# Reading the interface between a minibinder and a GCN5-related N-acetyltransferase

The target, a GCN5-related N-acetyltransferase from Bacillota: MKVLLCEDADWLLSEEAFSIYASCMFQPTYEDYKAQMEDCLTDSSVKVFVCEHRDKKTGMMVLKLSEAVAEIVGIAVSDNARRKGIGKQLIQRVMESENMESIKAQTDDDSIGFYRKCGFSDERIVIEYPDGSAVRYNCVLR

The starting minibinder, 75 residues long: SKGFYSKKALEEFEEAVREFREAVERGASLEEAREILDRVRNAASKMARSGNVTPEDLEIFAEYFALRDILRALA

Predicted complex (target, then binder):
């Protein structure tokens, strides 16, 4: 398994990349993905990392970097890759390669277990969205 | 901007907000104003539920809630 900084704009804007990233989006459409990724590609503080297994892309992580702190904007790995601990390895490799002091994320009830297994501390919050309330977790790994 | 949403999505939200304010200003019916407010709510929710909630998202929520309060005061 390889973790690579992806600088291939054509691939990042492709439907293949969308099919990987969609699992961490709310009500995903390709149109929304493409518009969001176009914004990311024009922002020098945003980096996209991909996991490759046997020359096949199996995961993506979008990071926003600010000084020594990284924010996970989104992370998507296949269910098989999750069971193999690939998500944790992706985070660890990026912390090392980007020389980050901490990584933060915000997540939900379904994914908080993943972040806890990765060693993140978390704070439970309730957010009142226009269409209803939901529990979120602010997570930090140092 | 912060959060995982596009400039296009933000523009759609801002357009719906503008339409609501214009409708109220011209004295549109409560039914029309409610229909526009539903579009504001749906746009804000789509943006916010697509990723991490940021301080900018909280401002977007606050704007929706303020418009909802305007409509409630007119009812």
């Amino acid at each position: 398994m390889k973790v690579l900084l992806c600088e291939d704009a054509d691939w990042l804007l492709s439907e293949e990349a969308f099919s990987i990233y969609a699992s961490c989006m709310f009500q995903p459409t390709y149109e929304d993905y493409k518009a969001q990724m176009e914004d990311c590609l024009t922002d020098s503080s945003v980096k996209v990392f991909v996991c490759e297994h046997r020359d096949k892309k199996t995961g993506m992580m979008v990071l926003k970097l600010s000084e020594a702190v990284a924010e996970i904007v989104g992370i998507a790995v296949s269910d098989n890759a999750r069971r193999k601990g690939i998500g944790k390895q992706l985070i660890q490799r990026v912390m090392e390669s980007e020389n980050m002091e901490s990584i933060k994320a915000q997540t939900d009830d379904d994914s908080i277990g993943f972040y806890r297994k990765c060693g993140f501390s978390d704070e439970r919050i309730v957010i009142e969205y226009p269409d209803g309330s939901a529990v979120r977790y602010n997570c930090v790994l140092r | 901007s912060k959060g995982f949403y596009s400039k296009k999505a933000l523009e759609e939200f801002e357009e719906a907000v503008r339409e609501f304010r214009e409708a109220v200003e011209r004295g549109a019916s409560l039914e029309e104003a409610r229909e526009i407010l539903d579009r504001v709510r749906n746009a804000a929710s789509k943006m916010a539920r697509s990723g991490n909630v940021t301080p900018e998202d909280l401002e977007i929520f606050a704007e929706y809630f303020a418009l909802r309060d305007i409509l409630r005061a007119l009812a």

On one side of the site, a target helix presents E31, D32, A35, Q36 and D39. The target's strands contribute K64, E71, I72, V73 and Q106, and a loop adds F26. Target residues I127 to D131 run from a strand into a loop, where Y129 and P130 offer a packing surface to the binder's second and third helices.

All structures and binding effects here come from computational prediction, with none measured in the laboratory. Each mutant is made from, and compared with, the best design so far.

## 1. F65L

Binder F65, in helix 3, rests against target E128 and P130. With leucine there, predicted binding is weaker. The mutant cannot be placed reliably on the target, so no contacts are available to explain why.

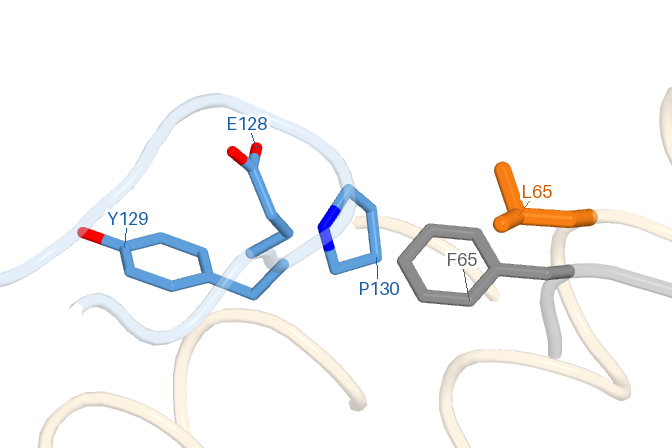
F65L beside target E128, Y129 and P130, with the old side chain gray, the new one orange and target residues blue. These views use one predicted model apiece and draw its polar contacts as dashes; the text counts only contacts that most of the models share.

## 2. Y5Q and Y64M

Binder Y5 grazes target Q36 and D39, while binder Y64 lies on target P130. The pair is predicted to weaken binding. Q5 makes a backbone hydrogen bond to target Q36 and M64 keeps the proline contact, but the binder's N-terminus rearranges, losing contacts at S6 and K7. Either replacement could be responsible.

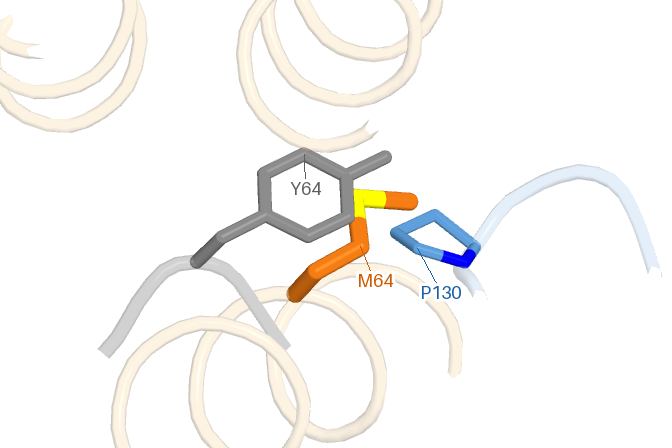
Y64M next to target P130.

## 3. S45V, N52S and V53L

Binder S45 hydrogen-bonds to target D131, and N52 to target E71 and the I72 backbone; V53 contacts target Q106, I127 and Y129. The calculation disfavors this mutant. V45 cannot supply serine's hydroxyl, S52 hardly reaches the target, and L53 packs only against target I127, though its backbone bond survives. Several losses probably add up.

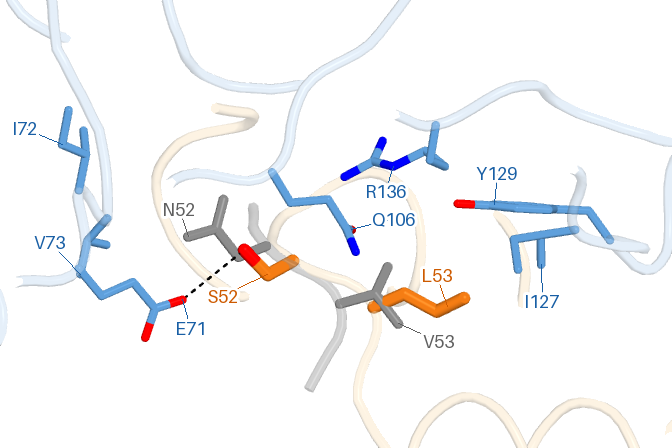
V53L and N52S among target E71, I72, Q106, I127 and Y129.

## 4. N52L

Besides its hydrogen bonds, binder N52 leans on target Q106. Leucine, similar in size but nonpolar, is expected to reduce affinity. No dependable bound structure emerges; perhaps its branched shape suits this loop poorly.

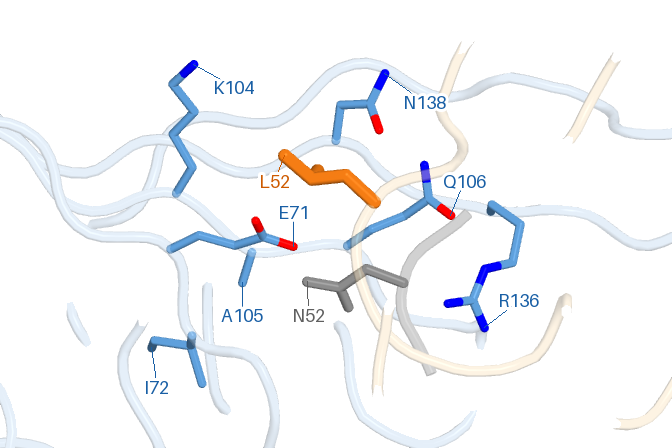
N52L near target E71, I72 and Q106.

## 5. R49W

Binder R49, in helix 2, lies against target F26 and Y129 and forms a salt bridge with D131. Tryptophan leaves predicted binding about unchanged, and arginine stays. W49 touches both rings and target A134, while binder R41 picks up a bridge to target D131, which may offset the lost one.

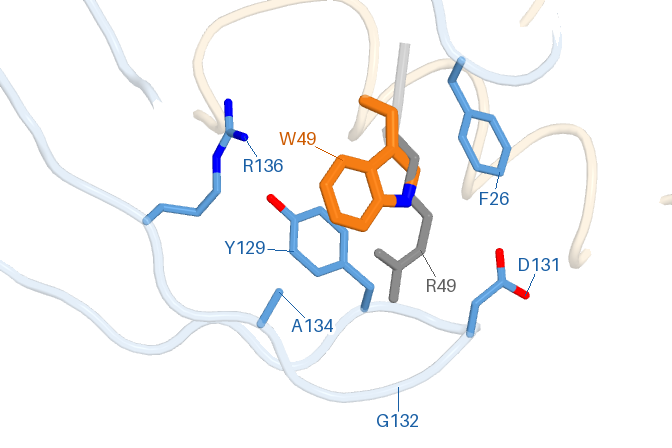
R49W with target F26, Y129, D131 and A134.

## 6. N52P

Binder N52, hydrogen-bonded to target E71 and I72 from the loop between helices 2 and 3, now becomes proline. Predicted binding is much stronger, making this the best design so far. P52 sits against target E71, V73 and Q106, and binder F4 gains contact with target K64 and E71. The ring probably stiffens the loop in a useful shape, outweighing the lost hydrogen bonds.

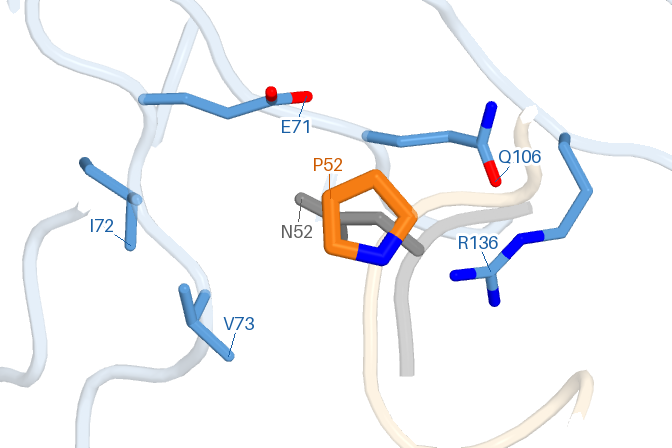
N52P beside target E71, V73 and Q106.

## 7. G51S

Binder G51, just before the new proline, only brushes target V73. Serine is predicted to destabilize the complex greatly. It finds no lasting partner, and binder P52 loses contact with target Q106. The turn may need a backbone conformation that glycine adopts most easily.

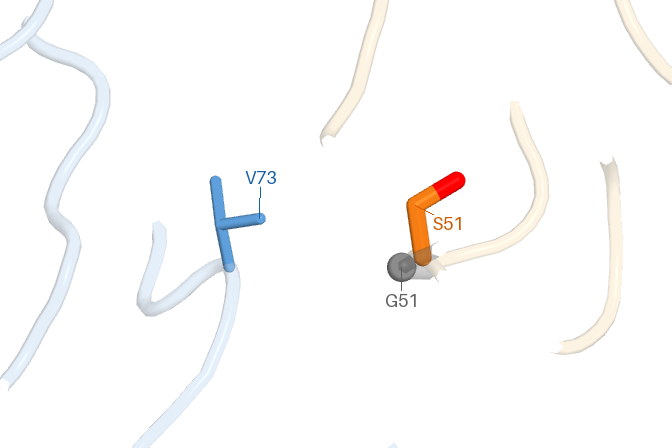
G51S near target V73.

## 8. R41E and K46M

In binder helix 2, R41 touches target P130 and K46 forms a salt bridge with target D32. Replacing both is expected to reduce affinity. E41 lies against target P130 and D131, while M46 turns to target F26 and Q27. Losing a bridge and putting a carboxylate beside an aspartate are both plausible costs.

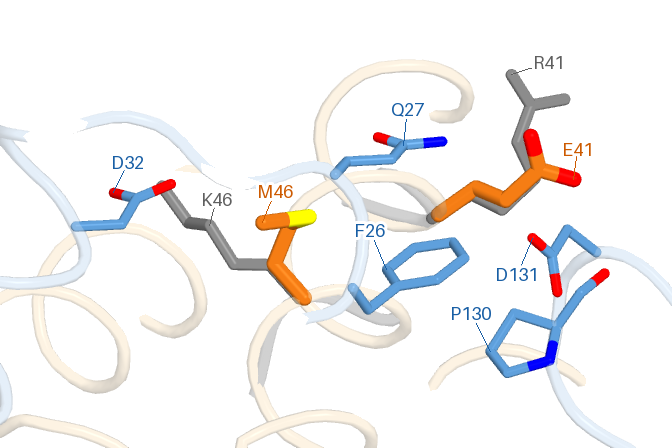
K46M and R41E with target F26, Q27, D32, P130 and D131.

## 9. F65K

Lysine replaces the binder ring that meets target E128 and P130. The calculation shows no real preference, so F65 is retained. K65 makes only glancing contact with target E128. The ring therefore seems dispensable in this background, although leucine was disfavored in the starting design.

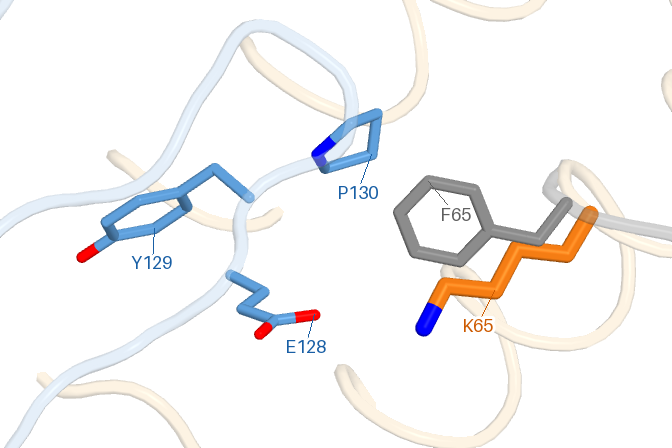
F65K alongside target E128, Y129 and P130.

## 10. F4Y and S50N

Binder F4 nestles against target K64, E71 and V73, and both F4 and S50 hydrogen-bond to target Q36 through their backbones. The pair is predicted to strengthen binding and is carried forward. Those contacts persist, while Y4 adds a hydrogen bond to target E71 and N50 adds one to the target F26 backbone. Either could help, since neither sacrifices existing packing.

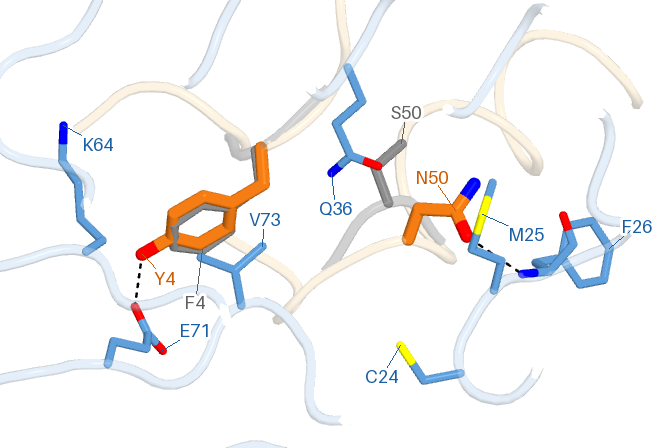
F4Y and S50N among target F26, Q36, K64, E71 and V73.

## 11. A48V and G51Y

Binder A48 touches target Y129, and G51 skims target V73. With both enlarged, predicted binding is weaker. V48 keeps its partner and Y51 engages target Q36 and V73, but binder Y4 loses its bond to target Q36 and binder K8 its bridge to target E31. The added bulk may displace the binder or strain its turn.

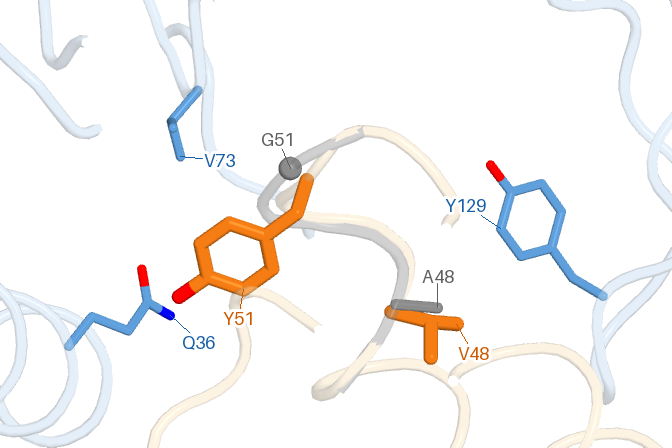
G51Y and A48V with target Q36, V73 and Y129.

## 12. A48Y

Here only binder A48 changes, trading its methyl group against target Y129 for a phenol. This is predicted to destabilize the complex. Y48 reaches target Y129, P130 and D131, but binder S45 loses part of its hold on D131 and binder R49 leaves Y129. The large ring seems to crowd out its neighbors.

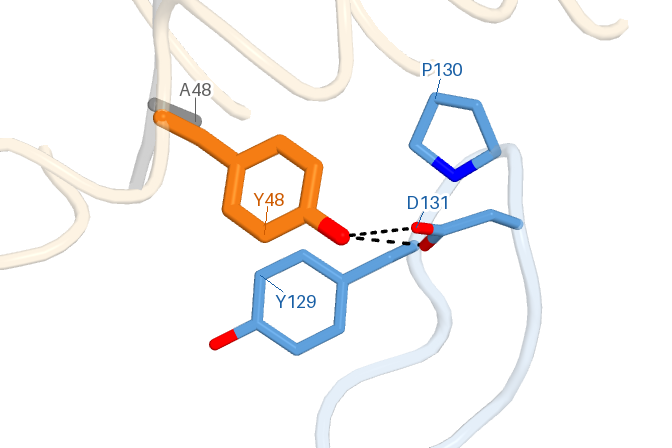
A48Y beside target Y129, P130 and D131.

## 13. A44L and Y64S

Binder A44 and Y64 meet target P130 from different helices. The calculation strongly disfavors this mutant. Both new residues still touch the proline, but binder S45 loses packing and a hydrogen bond at target D131. Adding bulk on one side while removing it on the other probably reseats the target loop.

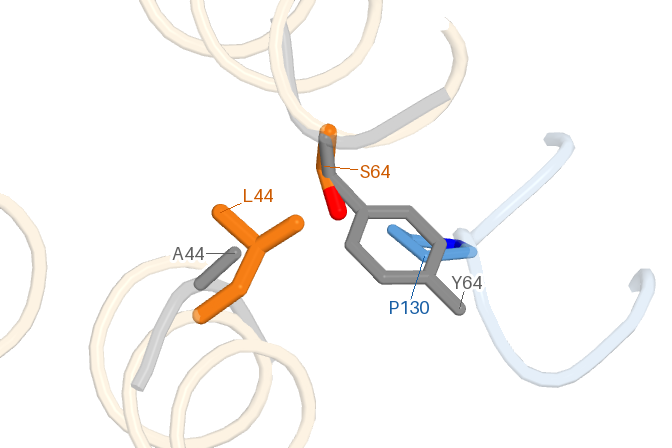
A44L and Y64S around target P130.

## 14. K8N and R49Y

Binder K8 and R49 form salt bridges with target E31 and D131, respectively. The two replacements are expected to reduce affinity. N8 touches only target A35. Y49 keeps contact with target F26 and Y129 and hydrogen-bonds to D131, from which binder S45 partly withdraws. Removing two positive charges facing an acidic surface may be the cost, though their shares are unresolved.

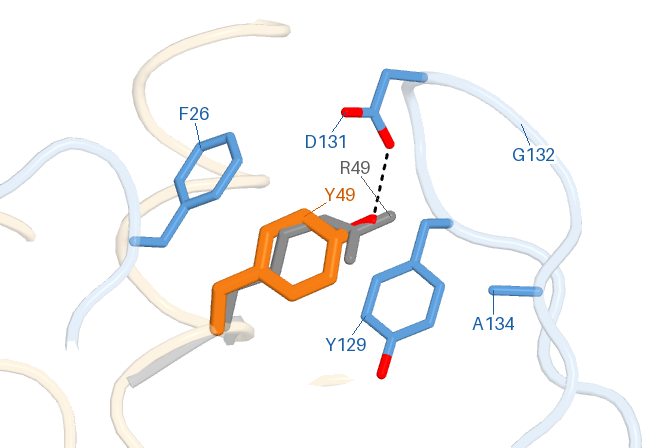
R49Y with target F26, Y129 and D131.

## 15. Y4F, R41G and R49P

Binder Y4 hydrogen-bonds to target E71, R41 rests on target P130 and D131, and R49 bridges to that same aspartate. Predicted binding is far weaker, and the bound arrangement is uncertain. Glycine and proline may unsettle helix 2, in addition to the loss of two charges and a hydroxyl.

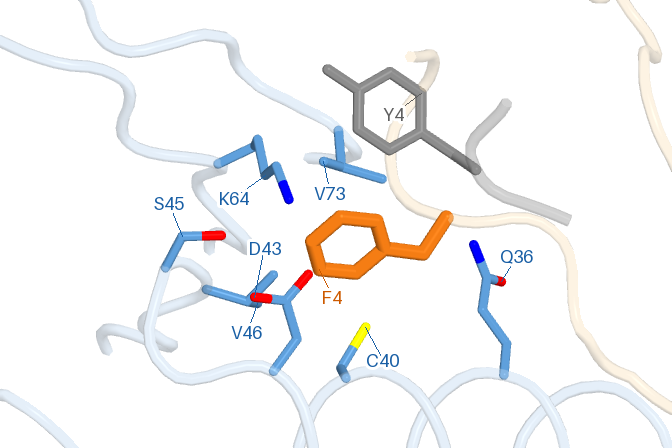
Y4F, laid onto the earlier design's pose, near target Q36, K64 and V73.

## 16. Y4S, K46I and N50V

Binder Y4 covers target K64, E71 and V73, K46 pairs with target D32, and N50 bonds to the target F26 backbone. This combination is predicted to weaken binding greatly. Without a trustworthy complex, the cause can only be inferred: an aromatic anchor and two polar links are removed together.

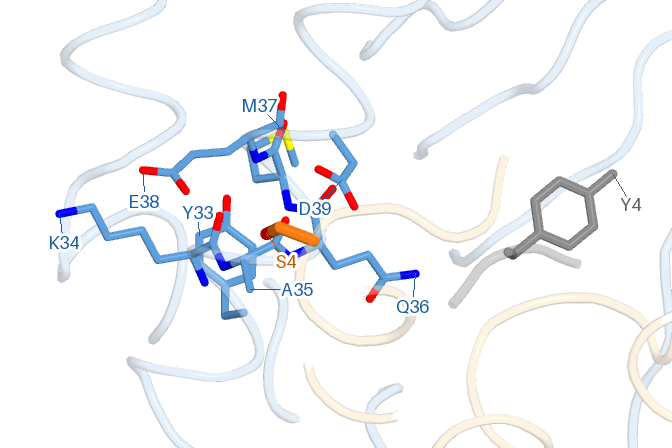
Y4S, superimposed on the earlier design's pose, near target A35, Q36 and D39.

## 17. S6I and Y64L

Binder S6 sits against target A35, and Y64 against target P130. The mutant is expected to reduce affinity sharply. L64 still reaches the proline, but I6 has no stable partner, and binder Y4 loses its hydrogen bonds to target Q36 and E71. A dislodged N-terminal loop is plausible, though losing the ring at 64 may also matter.

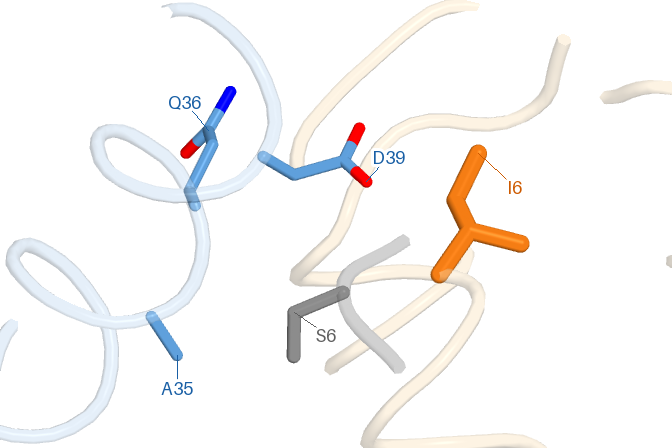
S6I beside target A35, Q36 and D39.

## 18. R49Y and V53Y

Binder R49 bridges to target D131, while V53 fits against target I127 and Y129. Two tyrosines here are predicted to destabilize the complex severely. Y49 meets target F26 and Y129 without bonding to D131, and Y53 loses target Y129. Binder E12 also approaches the like-charged target D32, suggesting that the extra bulk shifts the binder.

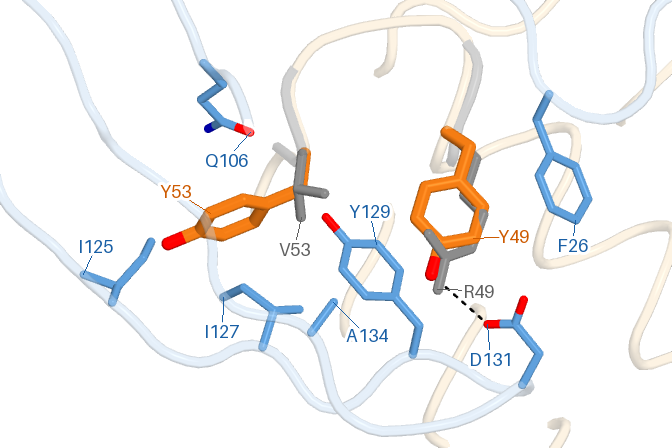
R49Y and V53Y among target F26, Q106, I127, Y129 and D131.

## 19. A48G, R49Y and N50Q

Binder A48 touches target Y129, R49 spans target F26, Y129 and D131, and N50 bonds to target F26 and Q36. The calculation favors this mutant, and all three replacements are kept. G48 nearly loses contact, Y49 lies against all three of arginine's partners and hydrogen-bonds to target D131, and Q50 retains only the backbone bond to target Q36. Glycine may give the tyrosine room it lacked in mutants 14 and 18, but no replacement is isolated here.

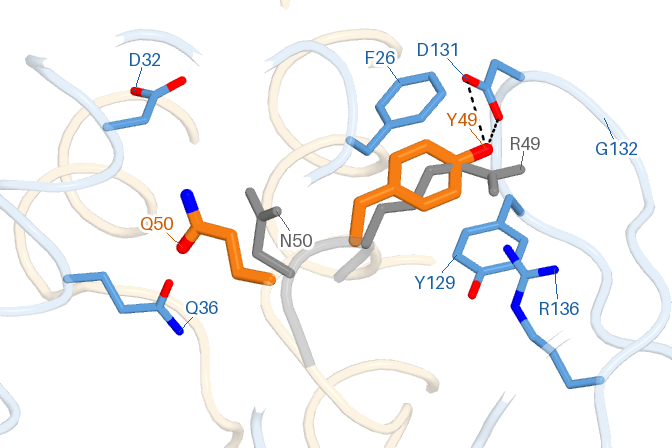
R49Y and N50Q with target F26, Q36, Y129 and D131.

## The resulting design

The best design overall is mutant 19: SKGYYSKKALEEFEEAVREFREAVERGASLEEAREILDRVRNAASKMGYQGPVTPEDLEIFAEYFALRDILRALA

It carries F4Y, A48G, R49Y, S50Q and N52P. Its predicted binding is much stronger than that of the start, and its interface is modelled with confidence.

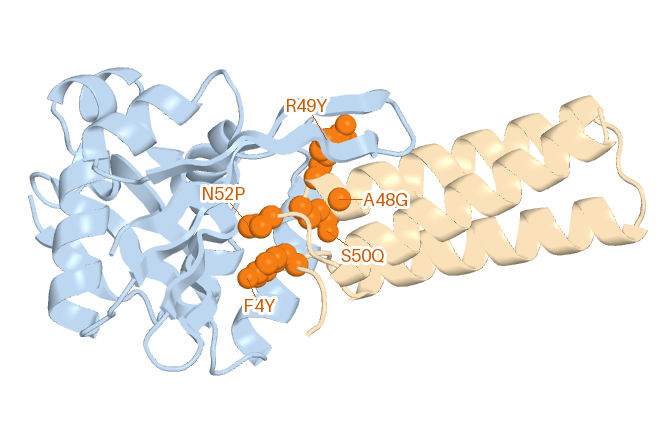
The final complex, with the target pale blue, the binder pale orange and side chains that differ from the start as orange spheres.

## What this target wants from a binder

The predictions favor a compact binder loop against the target's strands. Single replacements support glycine at 51 and proline at 52, while the case for valine at 53, against target I127 and Y129, rests on combined changes. At the binder's N-terminus, they favor tyrosine at 4, packed against target K64 and V73 and bonded to E71, together with a small serine at 6.

Around target Y129 to D131, the favored arrangement has small binder residues at 44 and 48, a hydrogen-bonding serine at 45, and a large side chain at 49 reaching target F26 and Y129. Arginine and tryptophan perform alike there in the calculation; tyrosine is favored only alongside G48 and Q50. Binder F61 and Y64 cover target P130, while the evidence for a ring at binder position 65 is mixed.

Mutants removing the binder's positive charges at 8, 41 or 46 are all disfavored, though each carries other changes. The predictions likewise argue against enlarging binder positions 48 and 51, where a bigger side chain can make new contacts while costing its neighbors theirs.